# Designing a minibinder for an Aquificaceae PhoU domain-containing protein

The target is a PhoU domain-containing protein from Aquificaceae.

Target sequence: MKKSEMLTAILVQDRLIRLNLSLLEGLLSEIKADIEESKILADACLDGKEMETYEKAMLVIEGNLLLKISEMLEHVYDLYEIFNFDITFLASVPEEIEREIERLDALNSINTKLELILSVIDELLLFEGESEKLKAILTPFRVYREVIEHSISFNKKVWDLVFQSS

Starting binder: MKEEVKEYIEFYRKLFRLAFKALRLYLKVFRLIYIDGKDEDVIIEIKEELEDIKKSIKYLDVDDEELKDFKEYIEDLVEEYIDYLED

Folding the sequences together gives this model.
Amino acid sequence: MKKSEMLTAILVQDRLIRLNLSLLEGLLSEIKADIEESKILADACLDGKEMETYEKAMLVIEGNLLLKISEMLEHVYDLYEIFNFDITFLASVPEEIEREIERLDALNSINTKLELILSVIDELLLFEGESEKLKAILTPFRVYREVIEHSISFNKKVWDLVFQSS
Amino acid sequence: MKEEVKEYIEFYRKLFRLAFKALRLYLKVFRLIYIDGKDEDVIIEIKEELEDIKKSIKYLDVDDEELKDFKEYIEDLVEEYIDYLED
Repeated sequence: MKKSEMLTAILVQDRLIRLNLSLLEGLLSEIKADIEESKILADACLDGKEMETYEKAMLVIEGNLLLKISEMLEHVYDLYEIFNFDITFLASVPEEIEREIERLDALNSINTKLELILSVIDELLLFEGESEKLKAILTPFRVYREVIEHSISFNKKVWDLVFQSS
Repeated sequence: MKEEVKEYIEFYRKLFRLAFKALRLYLKVFRLIYIDGKDEDVIIEIKEELEDIKKSIKYLDVDDEELKDFKEYIEDLVEEYIDYLED
């Protein structure tokens, strides 16, 4: 692969990362709104015997939450595949690029973006206490939090192995 | 690039993809049980996919204790999902 093609690939990857992070933030906002709507419905049902109507509305909200959570999981996967490609790419690039302070800056940028994903996940996980059903829906994000934290540590290990042995 | 670094990156990439596949199946199970209603044929299919994932993880090997520990974490996760489906 030519050097110019490598640099172009990095720029395209950066744009894809920013797009996916924006989509994650938008989905988080929609999920927060849906959870707030469910609370308003619960409060409204305390006054009367509208349990059947409440139950139907909650099924719709829960279905929408599951769809948004599934979509969010797909964006996290896409972002992580991009970061895995970037780490492999940076570790395999020829000497004229590999020895530079620029590789350190690129690695730190990747880890910073992974920490932004963690921040979104942590905000989402605050809702685990709202109900047992929400806790169950959010379990994949608790697992993925562990995976992403491990990935940040692994990226530092790759950095040490590639650059400290020189 | 050192051969050791290539080995670690490839192991981690494969393990991550298998973990993500298992998480997709978990959400599919959740939808089946709590939203759509149980479908025995779909549950059997999902269990078979999880067994395939478990087998794929078993064949991953790496000479690093941290990555072995992470592999075991993912194996335990997949086993938990399989056990969940056995009712």

All structures and binding outcomes here are predicted by computation, and none has been measured.

## 1. F20Q/L77V

Problem: If F20Q/L77V goes into the binder, is the predicted complex more or less stable?

Solution: More stable. In binder helix 1, F20 rests against target L73, E74, Y77 and Y144, whereas glutamine only grazes target S70, E74 and Y144. In helix 3, V77 keeps leucine's contact with target V143. The thinner packing does not explain the gain, and neither mutation can be credited alone. This mutant becomes the parent, the best design so far, on which further mutations are made.

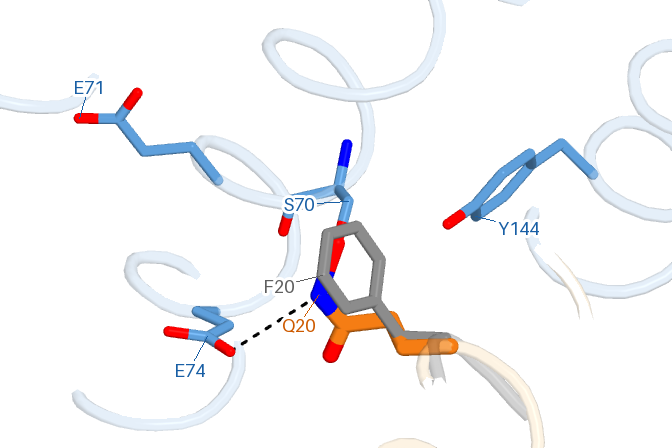
F20Q, with the old binder overlaid on the new pose, showing the old side chain in gray, the new in orange and target S70, E71, E74 and Y144 in blue. These views use one predicted model apiece and draw its polar contacts as dashes; the description keeps to bonds found in a majority of the models.

## 2. Y73E

Problem: Does Y73E hurt predicted binding?

Solution: Yes, badly. Binder Y73, in helix 3, lies against target E146, and with glutamate there the binder cannot be placed reliably. Losing the ring may be the cause, perhaps compounded by repulsion between the acids. The parent stays.

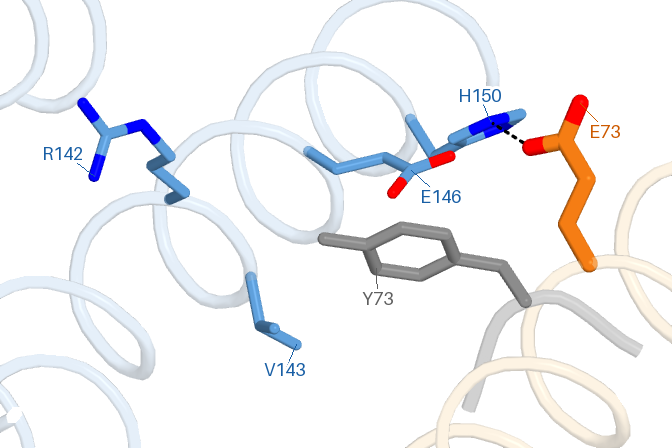
Y73E beside target R142, V143, E146 and H150.

## 3. F16L

Problem: How does F16L change modelled binding?

Solution: It boosts it. In binder helix 1, the parent's F16 contacts target L73, Y77 and V147, while leucine settles against target Y80. A smaller hydrophobic side chain may fit this aromatic-rich surface more comfortably. F16L joins the parent.

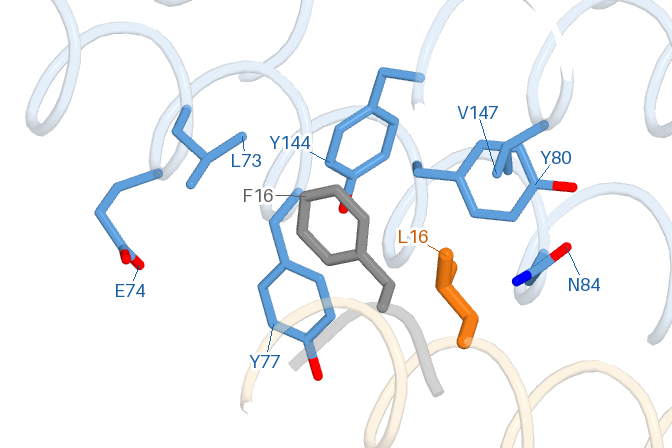
F16L among target L73, Y77, Y80 and V147.

## 4. L16D

Problem: Is L16D expected to reinforce the interaction?

Solution: No, it is predicted to undermine it. Binder position 16 trades target Y80 for Y77, and binder Y26 and L67 lose their packing with target A136 and F154, respectively. Burying a charge among hydrophobic neighbours is probably costly. The parent keeps L16.

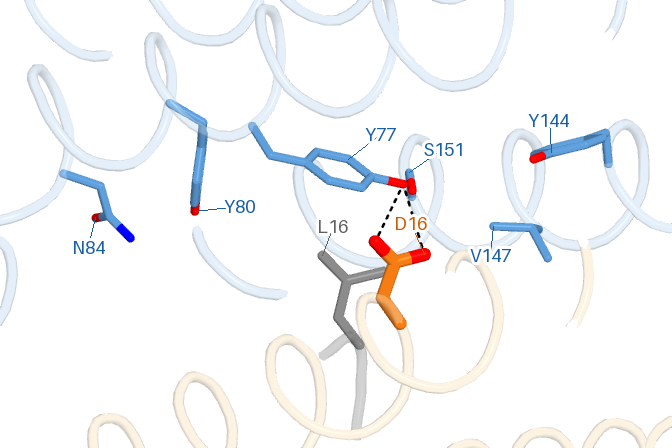
L16D with target Y77, Y80, Y144 and V147.

## 5. Y12N

Problem: Is Y12N bad news for predicted binding?

Solution: No, it is roughly neutral. Binder Y12, in helix 1, hydrogen-bonds to target H150 and S151 and packs against both and F154. Asparagine gives up S151 but retains the H150 bond and the F154 contact, which may be enough. The parent keeps Y12.

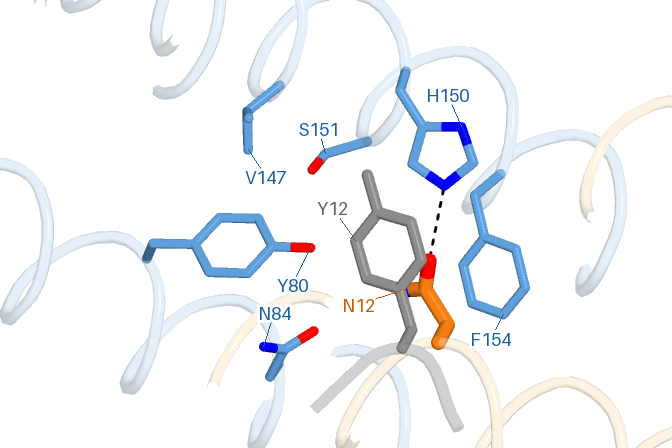
Y12N facing target H150, S151 and F154.

## 6. Y73K

Problem: With Y73K, is the modelled complex more or less stable?

Solution: Much less stable. Lysine leans on target H150 instead of E146, and binder Y26 loses its hold on target A136. A positive charge fares poorly here, as a negative one does, suggesting that the tyrosine itself matters. The mutation is dropped.

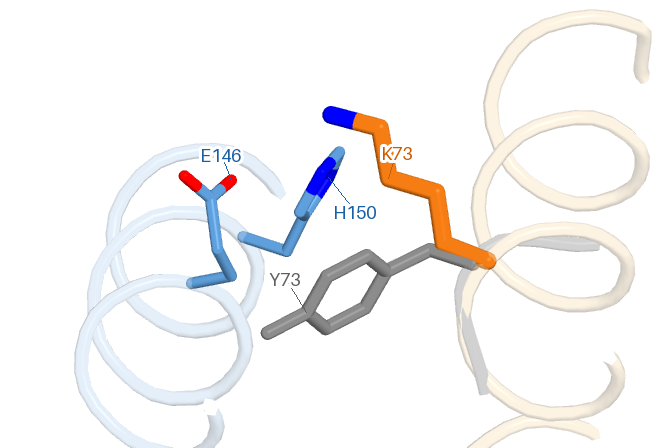
Y73K near target E146 and H150, with the old binder overlaid on the new pose.

## 7. F70Y

Problem: Does F70Y harm computed binding?

Solution: Yes, severely. Either ring, projecting from binder helix 3, meets target V147 and H150, so the contacts do not explain the loss. The added hydroxyl might be hard to accommodate. The parent keeps F70.

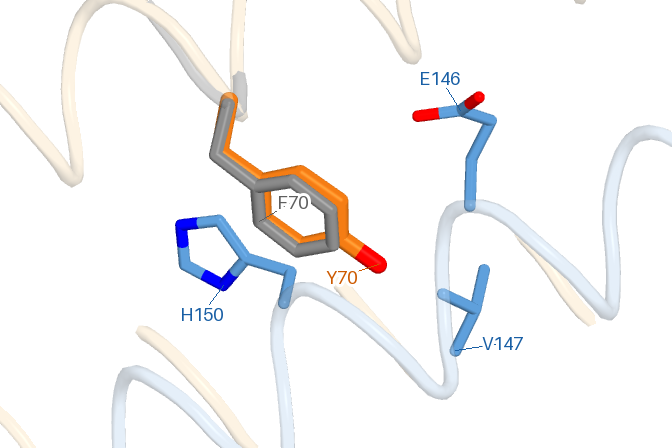
F70Y near target E146, V147 and H150, with the old binder overlaid on the new pose.

## 8. Y26F/L67T

Problem: What does Y26F/L67T do to predicted binding?

Solution: It erodes it sharply. In binder helix 1, F26 still touches target P140, but it lacks the hydroxyl that bonds to the backbone of target A136 and no longer packs there. In helix 3, the smaller, polar T67 loses leucine's contact with target F154. Either loss could be responsible, and neither mutation is kept.

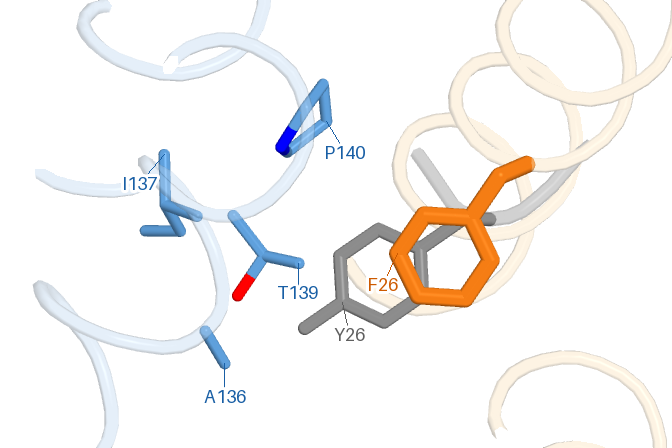
Y26F beside target A136, I137, T139 and P140.

## 9. V5Y/Y26Q

Problem: Is V5Y/Y26Q likely to strengthen the modelled interaction?

Solution: No, it is expected to weaken it. Near the start of binder helix 1, Y5 covers target L161 and V162, as valine does. Binder Q26, however, makes no lasting contact, giving up target A136 and P140. That makes position 26 the likelier culprit, though the pair cannot prove it. The parent stays.

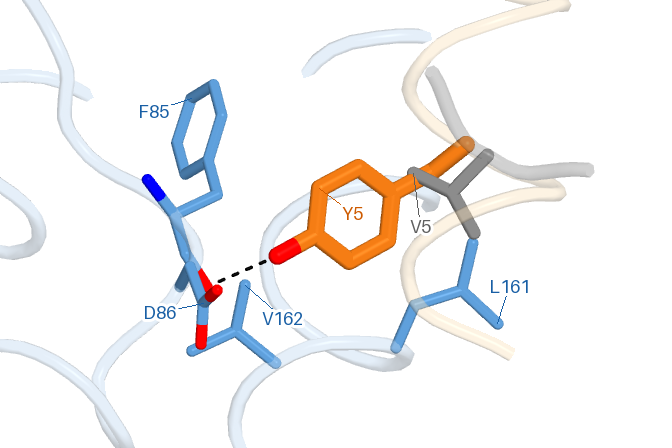
V5Y near target L161 and V162, with the old binder overlaid on the new pose.

## 10. D64R

Problem: Does D64R spell trouble for binding?

Solution: Yes, predicted binding suffers greatly. D64, in a binder loop, forms a salt bridge with target K157, while arginine merely brushes target L161. Binder Y12 also loses a hydrogen bond to target S151. Replacing an attractive charge pair with like charges is a plausible cause. D64 is retained.

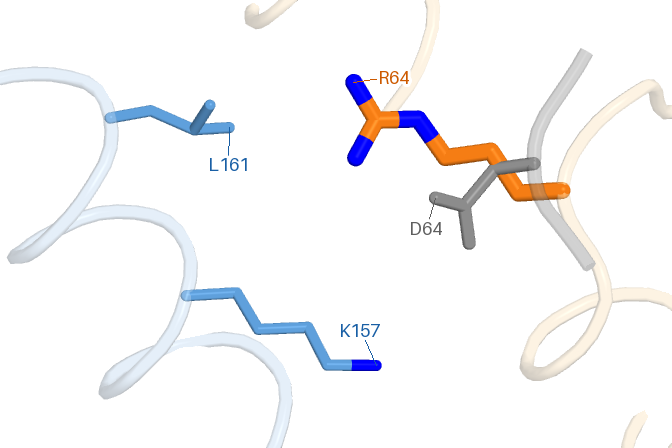
D64R with target K157 and L161.

## 11. Y73V

Problem: If the binder carries Y73V, is the computed complex more or less stable?

Solution: Far less stable. Valine still reaches target E146, but the binder shifts, and its Y12 and Y26 lose packing with target S151 and A136, respectively. A new salt bridge from binder R13 to target E81 does not compensate. Acidic, basic and small hydrophobic replacements all fall short, so tyrosine's broad ring may help seat the binder. Y73 stays.

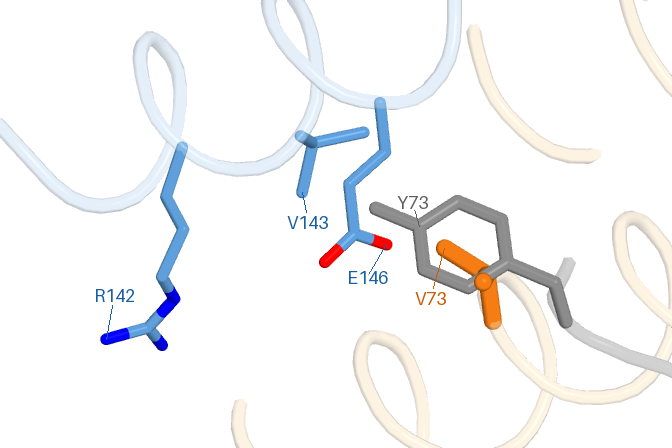
Y73V beside target R142, V143 and E146.

## 12. R13Y

Problem: Does R13Y hurt modelled binding?

Solution: No, it is essentially unchanged. In binder helix 1, R13 skims target N84 and T88, and tyrosine sits more firmly against N84. The closer contact brings no clear benefit, and the parent keeps R13.

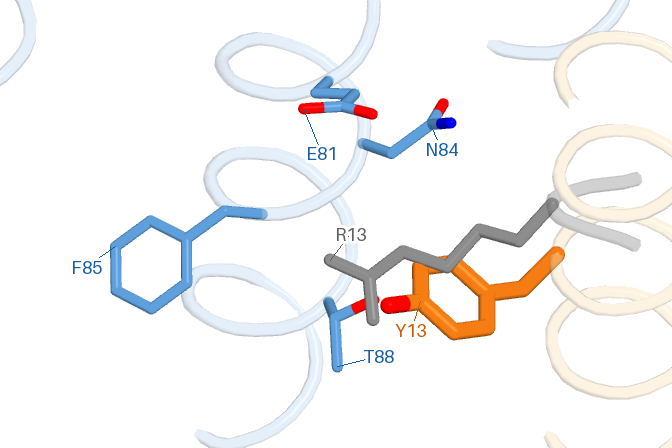
R13Y near target E81, N84, F85 and T88.

## 13. Y12L/Y34F

Problem: How does Y12L/Y34F affect predicted binding?

Solution: It erodes it heavily. Binder L12 cannot make tyrosine's hydrogen bonds to target H150 and S151, and it leaves target F154 for a faint contact with Y80. At the far end of helix 1, binder F34 loses target K133 and only grazes L59. Both mutations remove a hydroxyl, but their effects cannot be separated. Neither is carried forward.

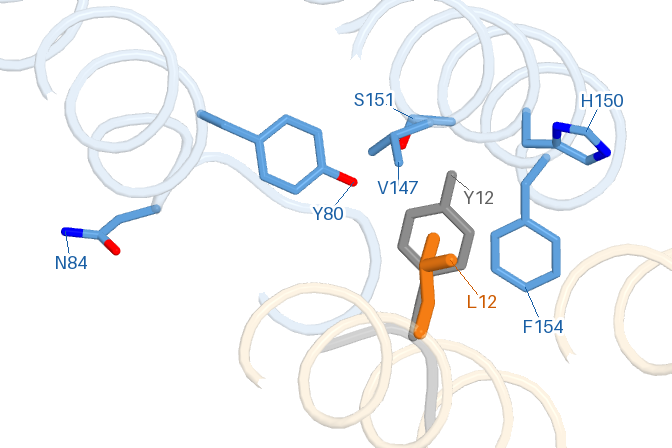
Y12L with target Y80, H150, S151 and F154.

## 14. A19F

Problem: Is A19F expected to reinforce the interaction?

Solution: Yes, the predicted interaction is stronger. A19, in binder helix 1, has no consistent target contact, whereas phenylalanine reaches target V143, Y144 and V147, probably filling unused hydrophobic space. Elsewhere, binder R31 gains a salt bridge with target E74, binder E66 exchanges its bridge to target K157 for a hydrogen bond to H150, and binder L23 lets go of target P140 and V143. A19F joins the parent.

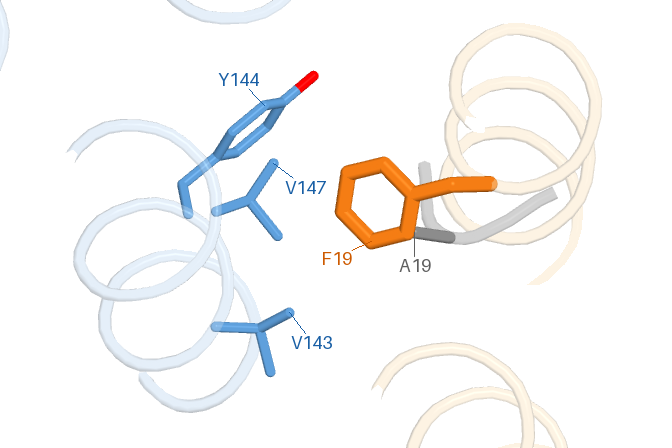
A19F facing target V143, Y144 and V147.

## 15. R24K

Problem: Is R24K bad news for computed binding?

Solution: No, it makes little difference. From binder helix 1, lysine reproduces arginine's salt bridge with target E74 and its packing against target Y77. Either long, positive side chain appears to serve. The parent keeps R24.

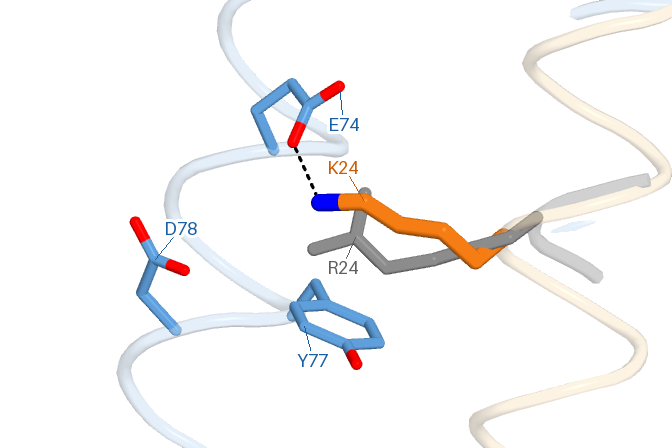
R24K beside target E74, Y77 and D78.

## 16. Y12K

Problem: Does Y12K make the predicted complex more or less stable?

Solution: Much less stable. Lysine hydrogen-bonds to target Y80 and S151 and still touches F154, but loses H150. Binder Y8, I9 and R13 also lose contacts with target K157, V158 and T88, respectively. The tolerated asparagine, tried in an earlier parent, keeps the H150 bond while lysine and leucine do not, so that bond may be what counts. Y12 stays.

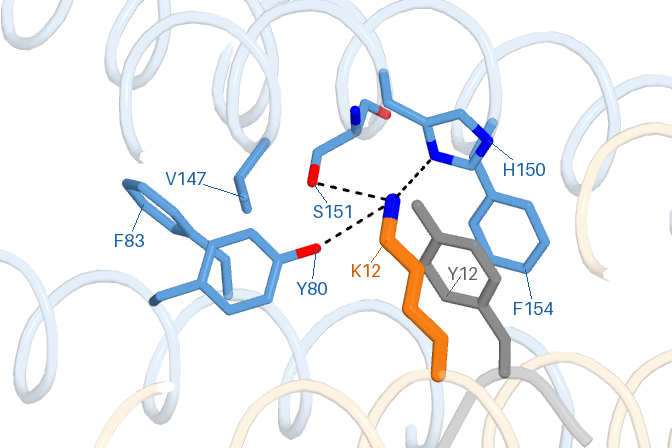
Y12K among target Y80, H150, S151 and F154.

## 17. M1S

Problem: Does M1S weaken modelled binding?

Solution: No, it stays about the same. At the binder's N-terminus, serine gives up methionine's contact with target A91 and lightly touches L161, while binder V5 picks up target V162. This end residue seems to contribute little. The parent keeps M1.

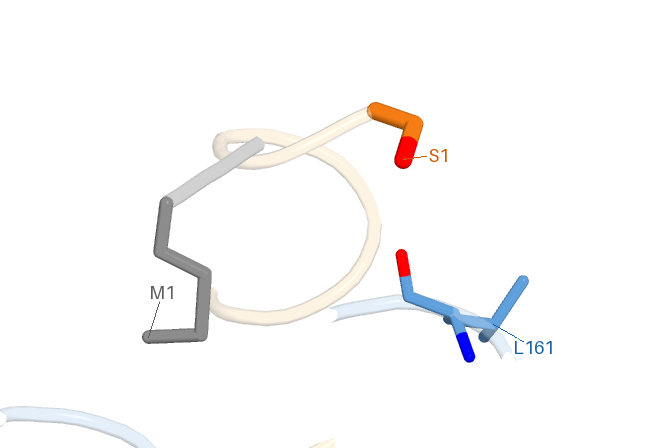
M1S near target L161, with the old binder overlaid on the new pose.

## 18. Y84L

Problem: What does Y84L do to predicted binding?

Solution: It leaves it much as it is. Y84, in binder helix 3, hardly reaches target A136, and leucine makes no persistent contact, consistent with a peripheral position. Binder M1 also slips off target A91. The mutation is not kept.

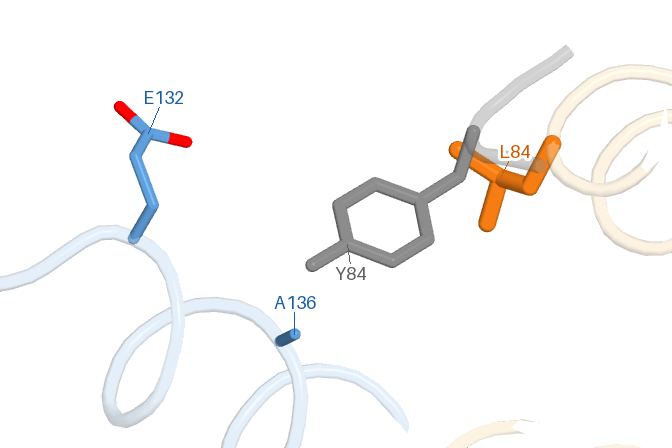
Y84L near target E132 and A136.

## What this target wants from a binder

The best design carries F16L/A19F/F20Q/L77V. It is predicted to bind far better than the starting binder, and its interface is modelled with confidence.

Final binder: MKEEVKEYIEFYRKLLRLFQKALRLYLKVFRLIYIDGKDEDVIIEIKEELEDIKKSIKYLDVDDEELKDFKEYIEDVVEEYIDYLED

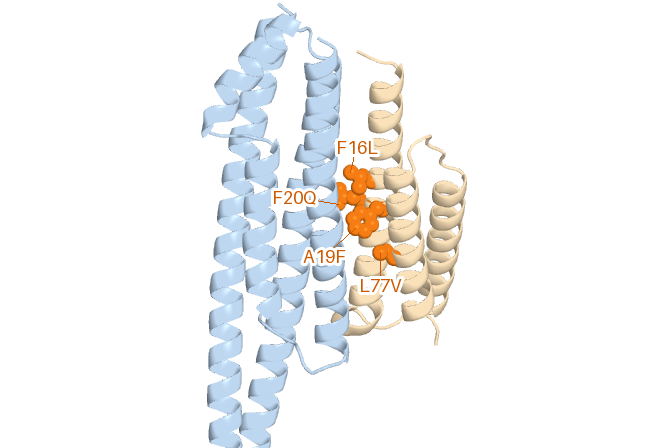
The final complex, with the target in pale blue, the binder in pale orange and side chains that differ from the start as orange spheres.

The predictions favor a hydrophobic centre on binder helix 1, with leucine at 16 against target Y80 and phenylalanine at 19 against target V143, Y144 and V147. Beside them, binder Q20 hydrogen-bonds to target E81 and Y144 in the final model, although its benefit is never separated from that of L77V.

Around this centre, they favor well-placed polar groups. Binder position 12 appears to need a hydrogen bond to target H150, which tyrosine or asparagine supplies. Binder D64 complements target K157, and arginine or lysine at 24 pairs with target E74. Tyrosine at 26, bonded to the backbone of target A136, also looks worth keeping, though that evidence comes from double mutants, as it does for binder Y34 and L67. On helix 3, the preferred residues are F70 against target V147 and H150, and Y73 against target E146.

Binder positions 1, 13 and 84 tolerate the replacements tried. The predictions argue against aspartate at 16, lysine at 12, a reversed charge at 64, an added hydroxyl at 70, and a charged or small side chain in place of the ring at 73.